The target is the glycerol-3-phosphate responsive antiterminator from Pseudomonadota.

Target sequence: MITLLAKADKYVIVNIDSCNGLSQDKGGIDYIAETGAMGLLSTRLQTVQRAKKSGLVTMQKIFVTDRSTWLRSLHALEQSEPDYVQLMPAPMLAMLPQADRQRLPPIVASGFVSNEAQIRAALASGATAVSSSDSALWNLPLSSQ

Starting minibinder sequence: MMSEAARRLEERVRRALESGGGDEAAAEARARRGSEIIIYLDDGRLRYAPIVIAALEEALRLQ

In silico complex, binder last:
Amino acid sequence: MITLLAKADKYVIVNIDSCNGLSQDKGGIDYIAETGAMGLLSTRLQTVQRAKKSGLVTMQKIFVTDRSTWLRSLHALEQSEPDYVQLMPAPMLAMLPQADRQRLPPIVASGFVSNEAQIRAALASGATAVSSSDSALWNLPLSSQ
Amino acid sequence: MMSEAARRLEERVRRALESGGGDEAAAEARARRGSEIIIYLDDGRLRYAPIVIAALEEALRLQ
């Protein structure tokens, strides 16, 4: 469980939006904190705000699919003030005006990243980190080398 | 703008990297469908962070 990860000094951020049976109120967020998770990820402004009050590390997921969605996301982030933003899809980061990128919390770029060159491109565009579930990245010769 | 929780996480990440925690987190993420690893740049080198993003159901199965 999350307890095993915490014992090994590994840190879990829970994507609460994928938890269909869990209310995203104070009770649901406190449950996540009690599992030993260090933080949570959500697309929802109110969930991020509640998680901050519970002392969790907060990451808000946003999608950059068009200008109107982007502008709504910027407005939401100004209200929620998460510790990190997960920005999907990662390649869109380079297309954002620099002034807008500077308004974001530290950026974790996600999606459409499957090789080292794509990781480095996202970081060069201003991401602090890249996140991925793509199995193509499992065998990269990173810090273990 | 960084919360106290986030500042403490960054400190713990730094210490965990000295003991190979990034590789362990990556291994756990590989074992679980839908989990995400985090990769960052340190001194020109790409490294795995000792952090996994997981759906709650998958996180509970890691036990």
């Amino acid at each position: 469980m999350i307890t095993l990860l915490a014992k090994a000094d590994k840190y879990v951020i829970v994507n609460i939006d994928s938890c269909n049976g869990l209310s995203q109120d104070k009770g649901g967020i406190d449950y996540i904190a009690e599992t030993g998770a260090m933080g949570l990820l959500s697309t929802r402004l109110q969930t991020v705000q509640r998680a901050k009050k519970s002392g969790l590390v907060t990451m808000q997921k946003i999608f950059v699919t068009d200008r109107s969605t982007w502008l709504r996301s910027l407005h939401a982030l100004e209200q929620s003030e998460p510790d990190y933003v997960q920005l999907m899809p990662a390649p869109m980061l380079a297309m954002l005006p620099q002034a807008d990128r500077q308004r974001l919390p530290p950026i974790v770029a996600s999606g459409f990243v499957s090789n080292e060159a794509q990781i480095r491109a996202a970081l060069a565009s201003g991401a602090t980190a890249v996140s991925s579930s793509d199995s193509a990245l499992w065998n990269l010769p990173l810090s273990s080398q | 703008m960084m919360s106290e929780a986030a500042r403490r996480l960054e400190e713990r990440v730094r210490r965990a990297l000295e003991s190979g925690g990034g590789d362990e987190a990556a291994a756990e993420a590989r074992a679980r469908r839908g989990s995400e690893i985090i990769i960052y740049l340190d001194d020109g080198r790409l490294r795995y962070a000792p952090i996994v993003i997981a759906a709650l159901e998958e996180a509970l199965r890691l036990q």

All structures here were computer models, and the effects on binding were predicted from them, not measured.

## Mutant 1: two leucines

The binder changes L60→M and L62→I, both in helix 3, were predicted to leave binding about the same. L60 had only grazed target Y31, whereas the flexible methionine reached target I2 and T35. I62 lost the backbone hydrogen bond and packing that L62 had with target M1. Gain and loss may have cancelled, and the starting design remained the parent sequence.

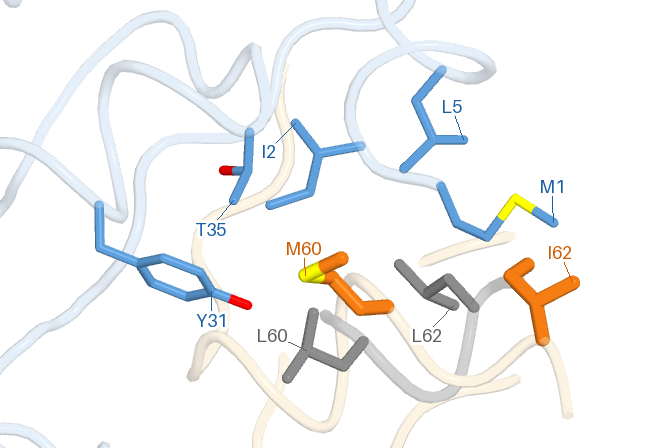
L60→M and L62→I near target M1, I2, Y31 and T35, with old side chains gray, new ones orange and target residues blue. Throughout, dashed lines are the polar contacts of just the one model drawn; the text counts only contacts that most of the models share.

## Mutant 2: two aspartates

E10→D in helix 1 and I53→D in strand 3 were predicted to weaken binding greatly. E10 had hydrogen-bonded to target Y84, and I53 had rested against target I13. The mutant could not be placed reliably. A charge beside that hydrophobic isoleucine was plausibly costly, though the shorter reach at position 10 may also have mattered.

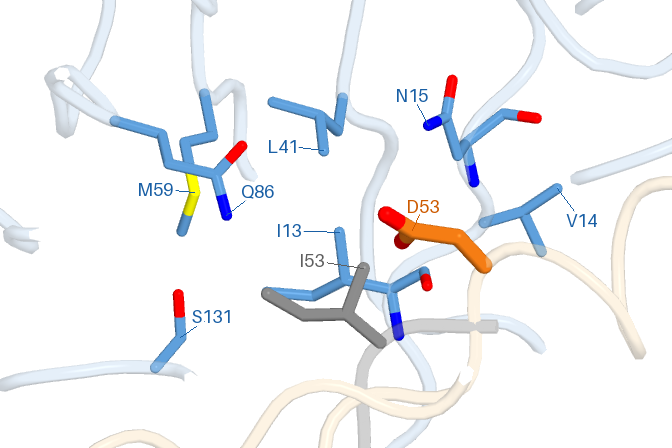
I53→D, laid onto the parent's pose, near target I13, L41 and M59.

## Mutant 3: positions 12 and 21

R12→E in helix 1 and G21→R in helix 2 were predicted to strengthen binding. R12 had lain against target Y11 and M38. Glutamate kept the latter contact and formed a salt bridge with target K10, while binder R21 and A16 newly met target Y11. Charge pairing and better cover for the tyrosine could each have helped, despite small packing losses elsewhere. This mutant became the parent sequence.

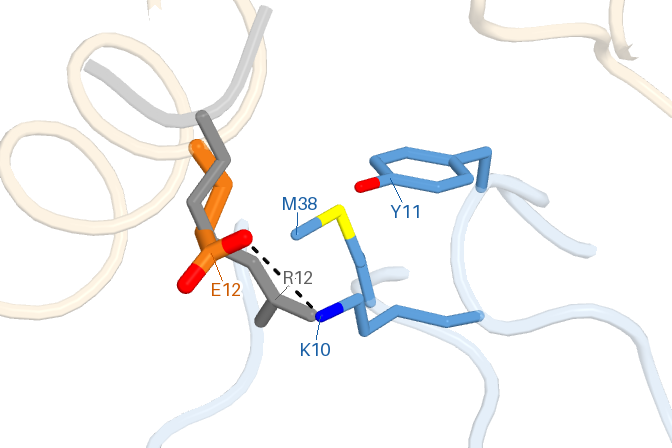
R12→E beside target K10, Y11 and M38.

## Mutant 4: two helices and strand 3

Together, A5→G, R8→W, A26→E and I53→L weakened predicted binding. Glycine gave up the contact with target V57, and E26 made no lasting contact. W8 reached target K10, and L53 touched target M59 as well as I13. However, the binder shifted, and its S3 and A6 lost hold of target D83. Loosening the start of helix 1 may have outweighed the gains.

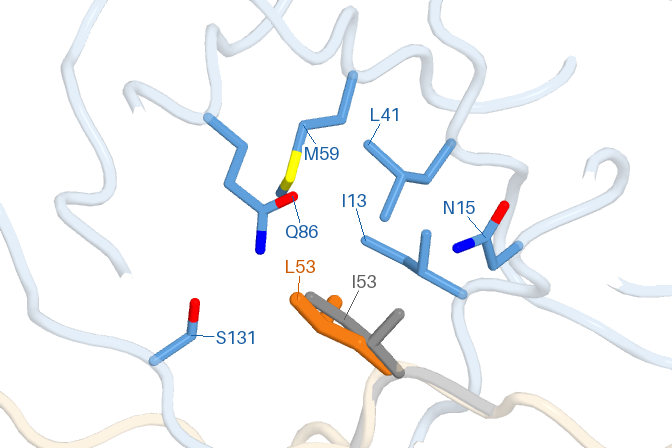
I53→L near target I13, L41 and M59.

## Mutant 5: positions 23 and 47

Much weaker binding was predicted for D23→K in helix 2 with R47→P in strand 2. D23 had only brushed target S143 and R47 had no regular partner, so lost contacts did not explain why no dependable complex emerged. Proline lacks a backbone NH and may have distorted the strand between binder L46 and Y48, which both touched the target.

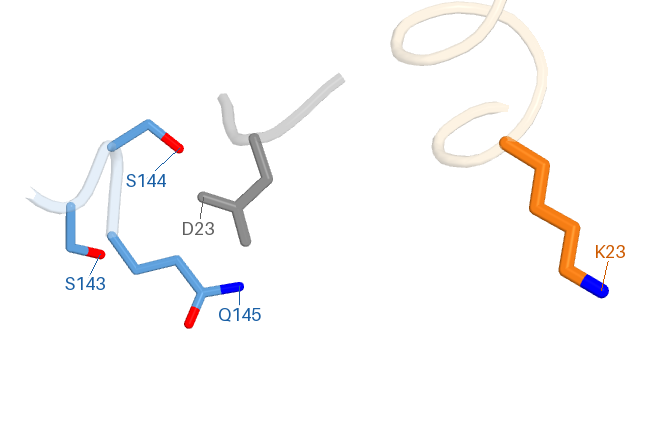
D23→K, laid onto the parent's pose, near target S143, S144 and Q145.

## Mutant 6: two valines

A25→V in helix 2 and I37→V in strand 1 left predicted binding essentially unchanged. V25 only skimmed target Y11. V37 lost the isoleucine's contact with target L137 but kept the backbone hydrogen bond to target S132. Binder R61 also gained a salt bridge with target D9, possibly offsetting the loss. Neither change was kept.

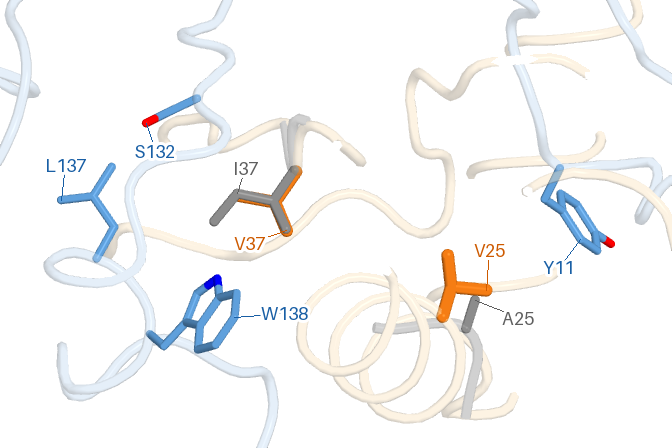
I37→V and A25→V with target Y11, S132, L137 and W138.

## Mutant 7: positions 6 and 36

The pair A6→Q and E36→K was predicted to weaken binding sharply. A6 in helix 1 had touched target D83, and E36 in strand 1 had hydrogen-bonded to target Q86, S110 and S131. The mutant's position was uncertain. Lysine cannot accept hydrogen bonds as glutamate does and may have fitted this polar site poorly, but the bulkier Q6 could have contributed.

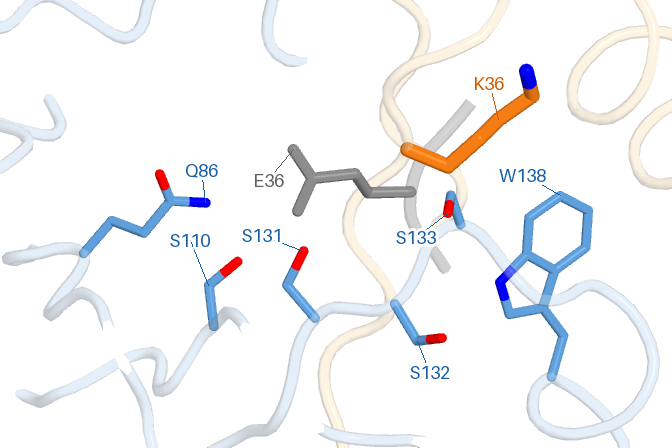
E36→K among target Q86, S110 and S131.

## Mutant 8: positions 10 and 51

E10→L with I51→W also weakened predicted binding greatly, leaving no trustworthy model of the complex. Leucine's side chain could not hydrogen-bond to target Y84. In strand 3, I51 had fitted against target Y11 and I13, where tryptophan may have been too large to let the two backbones pair. Either change could have been responsible.

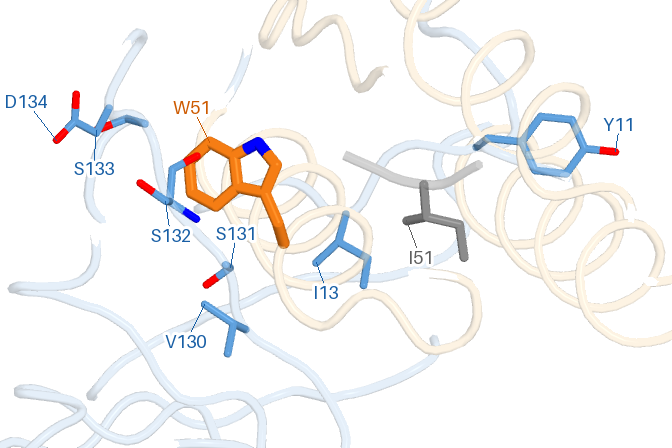
I51→W, laid onto the parent's pose, near target Y11, I13 and V130 to D134.

## Mutant 9: four scattered sites

R21→Y, I39→M, Y48→V and L60→Q were predicted to weaken binding. M39 preserved strand 1's backbone bond to target V130. V48 still touched target L142 but, lacking a hydroxyl, lost the hydrogen bonds to the backbone of target L137 and W138. Y21 only grazed target Y11, and Q60 let go of target A6 and K7. The binder also shifted, so several losses may have added up.

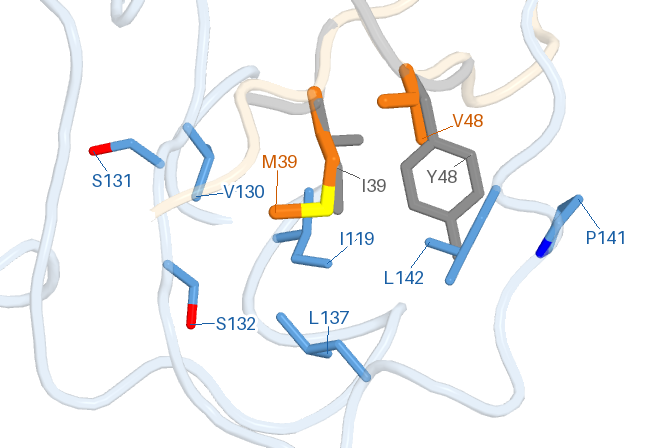
I39→M and Y48→V near target I119, V130, L137 and L142.

## Mutant 10: helix 1 and two strands

A large weakening of binding was predicted for E12→R, L17→M, R47→K and V52→T. No convincing bound arrangement was found. The reversal at position 12 removed the acid paired with target K10, yet the starting design had docked with arginine there. Threonine may have unsettled strand 3, where V52 had made backbone bonds to target Y11 and I13. Binder L17 and R47 had no lasting contacts to lose.

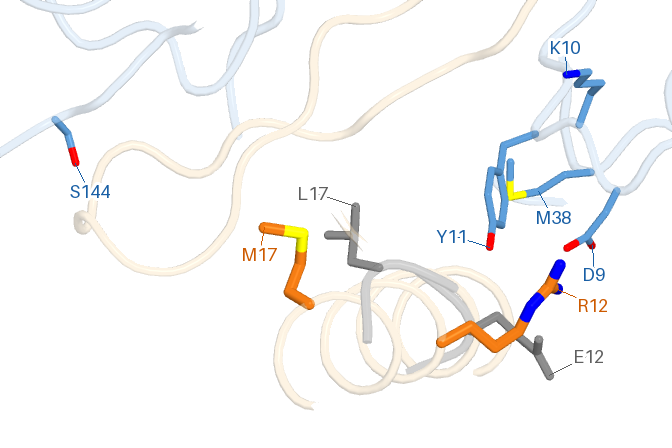
E12→R and L17→M with target D9, K10, Y11 and M38.

## Mutant 11: positions 21, 32, 38 and 50

R21→K, R32→Y, I38→V and P50→R were predicted to weaken binding markedly. Y32 and V38 made only glancing contacts, but K21 formed a salt bridge with target D9, and R50, just before strand 3, hydrogen-bonded to the backbone of target A8 and D9. R50 also brought positive charge close to target K10, which lost its salt bridge with binder E12. Repulsion may have outweighed the added bonds.

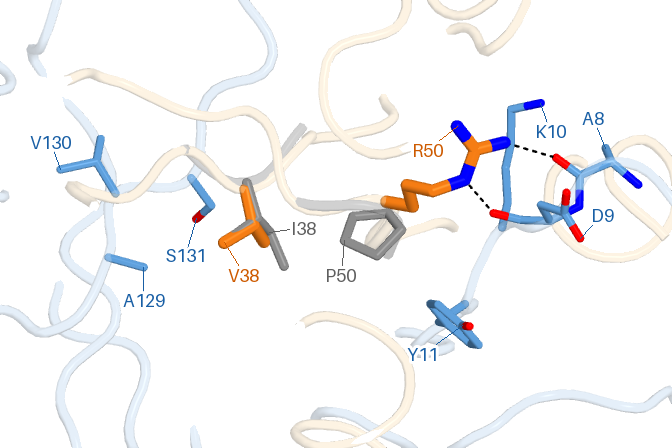
P50→R and I38→V with target A8 to Y11 and A129 to S131.

## Mutant 12: three helices and strand 2

Predicted binding weakened with A6→P, D23→E, R47→Y and A59→M. M59 gained hydrophobic contacts with target V12 and V14, while E23 and Y47 made little or no contact. P6 met target L56 and V57 instead of D83, and binder S3 lost its hydrogen bond to that aspartate. Proline may have disturbed the start of helix 1, although its effect was not isolated.

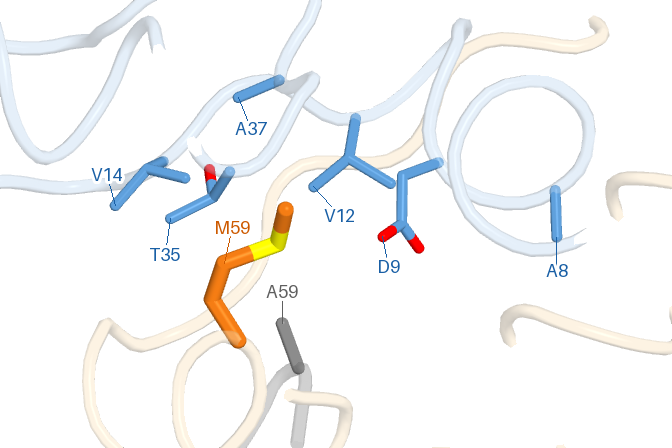
A59→M near target V12, V14, T35 and A37.

## Mutant 13: positions 23 and 37

D23→E and I37→V made little difference to predicted binding, and the parent sequence stayed. E23 lost only a faint contact with target S143. V37 again kept its backbone bond to target S132 while falling short of target L137. Together with mutant 6, this suggested that one methyl group was dispensable here, perhaps because both β-branched residues suit a strand.

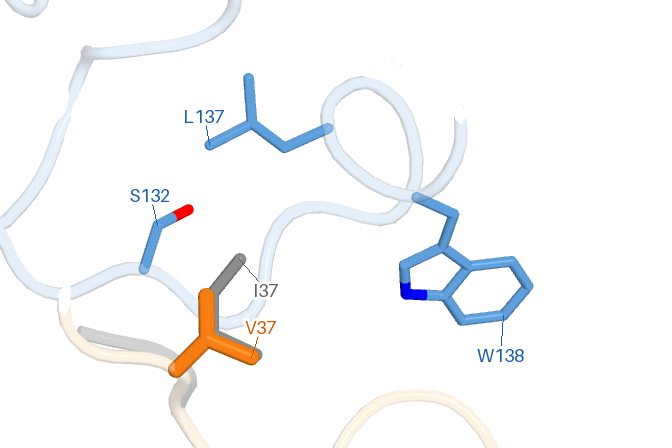
I37→V beside target S132, L137 and W138.

## Mutant 14: strands and loops

I37→H, G44→Y, R47→Y and Q63→D were predicted to weaken binding severely, and the binder found no well-defined position. Histidine put a polar ring where I37 had met target L137. G44 had hydrogen-bonded through its backbone to target R120, possibly in a loop shape that tyrosine adopts poorly, and Q63 had touched target K7. The cause could not be narrowed to one change.

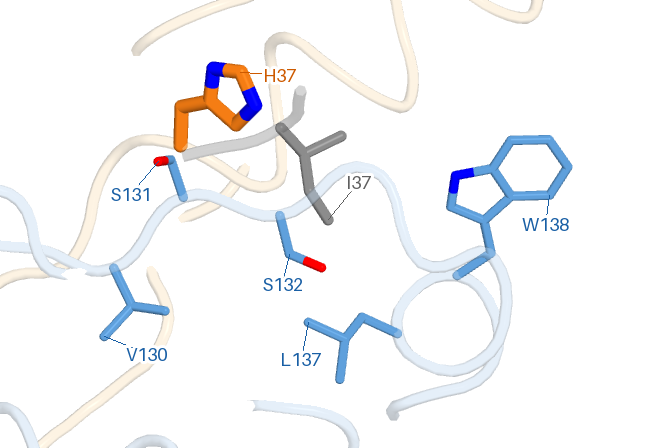
I37→H, laid onto the parent's pose, near target S132, L137 and W138.

## Mutant 15: positions 5, 21, 36 and 59

With A5→G, R21→F, E36→A and A59→E, binding was predicted to hold roughly steady. F21 maintained contact with target Y11, while G5 and E59 made little or none. A36 still lay against target S132 and S133 but lost the hydrogen bonds to target Q86, S110 and S131. Binder E10 also lost its bond to target Y84. These bonds seemed dispensable in this combination, perhaps because polar groups must shed water to form them. The changes were not carried forward.

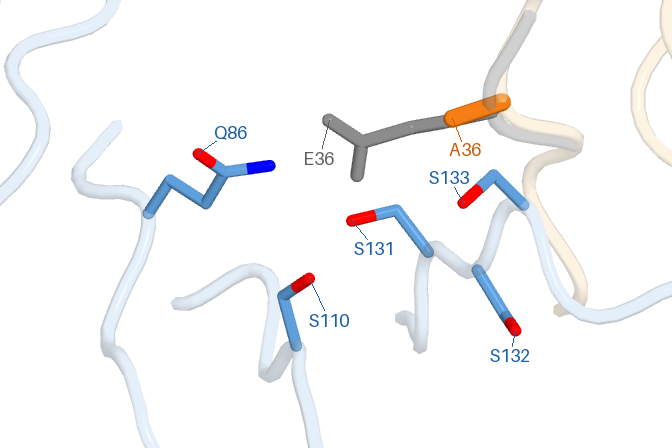
E36→A with target Q86, S110 and S131 to S133.

## Mutant 16: positions 10, 20, 46 and 56

E10→K, G20→V, L46→N and L56→F weakened predicted binding greatly, and the new contacts could not be assigned reliably. L46 in strand 2 had nestled among target E116, I119, R120 and L142, a partly hydrophobic patch that probably suited asparagine poorly. Phenylalanine may have crowded L56's site against target V14 and Y31. Lysine also reversed the charge beside target Y84, whereas G20 had no regular partner.

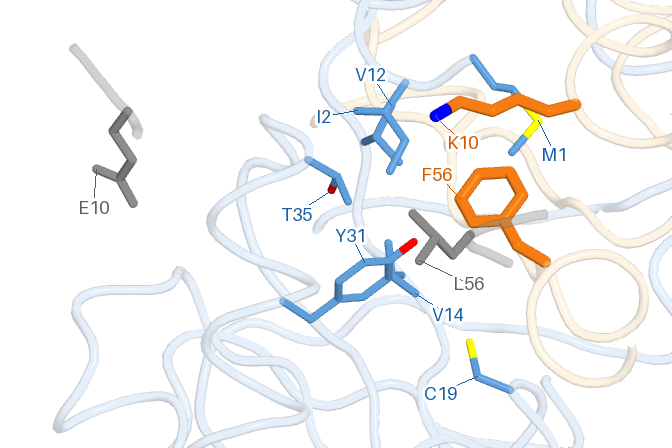
L56→F and E10→K, with target V12, V14, C19 and Y31 drawn.

## Mutant 17: positions 28, 36, 41 and 63

E28→K, E36→S, L41→I and Q63→R were predicted to weaken binding substantially. K28 stayed off the target and I41 gained contact with target L123, but S36 lost the glutamate's hydrogen bonds. Since mutant 15 had tolerated that loss, it seemed an incomplete explanation. R63 left target K7 and lay loosely near target K10, which lost its salt bridge with binder E12, so added positive charge may have contributed.

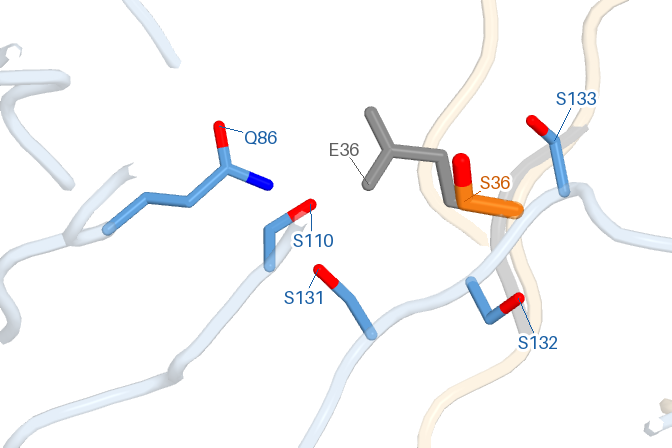
E36→S with target Q86, S110 and S131 to S133.

## Mutant 18: positions 31, 38, 55 and 63

A31→D, I38→V, A55→P and Q63→L were predicted to strengthen binding greatly. At the C-terminus, Q63 had touched target K7, whereas leucine settled against target V12, T35, G36 and A37. D31 made no lasting contact, V38 remained peripheral, and P55 loosened the contact with target S18. Elsewhere, binder M2 gained target Y84 and P106, while E12 lost its salt bridge.

Covering a largely nonpolar patch with leucine was the most direct explanation, but it was not tested alone, and proline may have stiffened the loop before helix 3. All four changes entered the parent sequence.

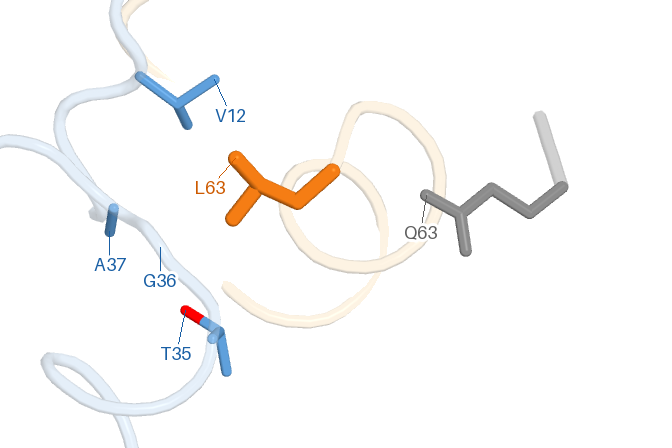
Q63→L near target V12, T35, G36 and A37, with the old binder laid onto the new pose.

## Mutant 19: positions 30 and 37

R30→E in helix 2 and I37→V were predicted to weaken binding. Like the arginine, E30 lay against target W138. V37 kept its backbone bond to target S132 and traded target L137 for W138. Valine had been tolerated twice in the previous parent sequence, which pointed tentatively to E30, since an aromatic face generally favors a cation over a carboxylate. Neither change was kept.

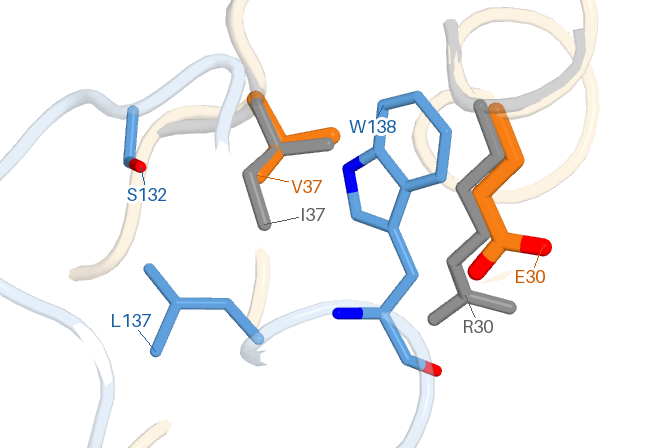
I37→V and R30→E near target S132, L137 and W138.

## What the predictions favor

The best design was mutant 18, which carried R12→E, G21→R, A31→D, I38→V, A55→P and Q63→L. Its interface was modelled with confidence, and it was predicted to bind far more strongly than the start.

Final sequence: MMSEAARRLEEEVRRALESGRGDEAAAEARDRRGSEIVIYLDDGRLRYAPIVIAPLEEALRLL

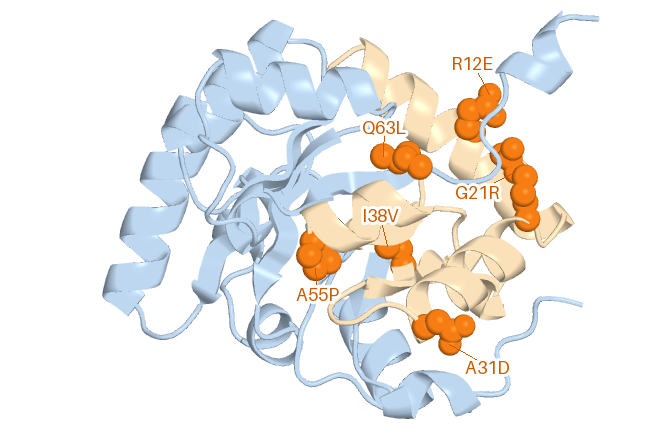
The final complex, with the target pale blue, the binder pale orange and side chains that differ from the start as orange spheres.

The predictions favored a binder that paired its backbone with two target strands. Binder I37 and I39 bonded to target S132 and V130, while binder P50, V52 and A54 ran along target Y11, I13 and N15. Medium-sized hydrophobic side chains suited binder positions 37, 39, 46, 51, 53 and 56. The largest gain included a leucine at position 63, against target V12 and T35 to A37.

Around this core, the favored binder held target D83 with S3 and a small A6, and kept R30 against target W138 and Y48 against target L142. Acidic side chains suited the surroundings of target K10, whose salt bridge partner was binder E28 in the final model. Glutamates at binder positions 10 and 36 supplied hydrogen bonds, although one mutant lost these without a net predicted cost.

The predictions disfavored mutants with extra positive charge close to target K10, lysine at binder position 36, proline in strand 2, or polar or oversized replacements for the hydrophobic strand residues. Because every mutant combined changes, these preferences remained inferences.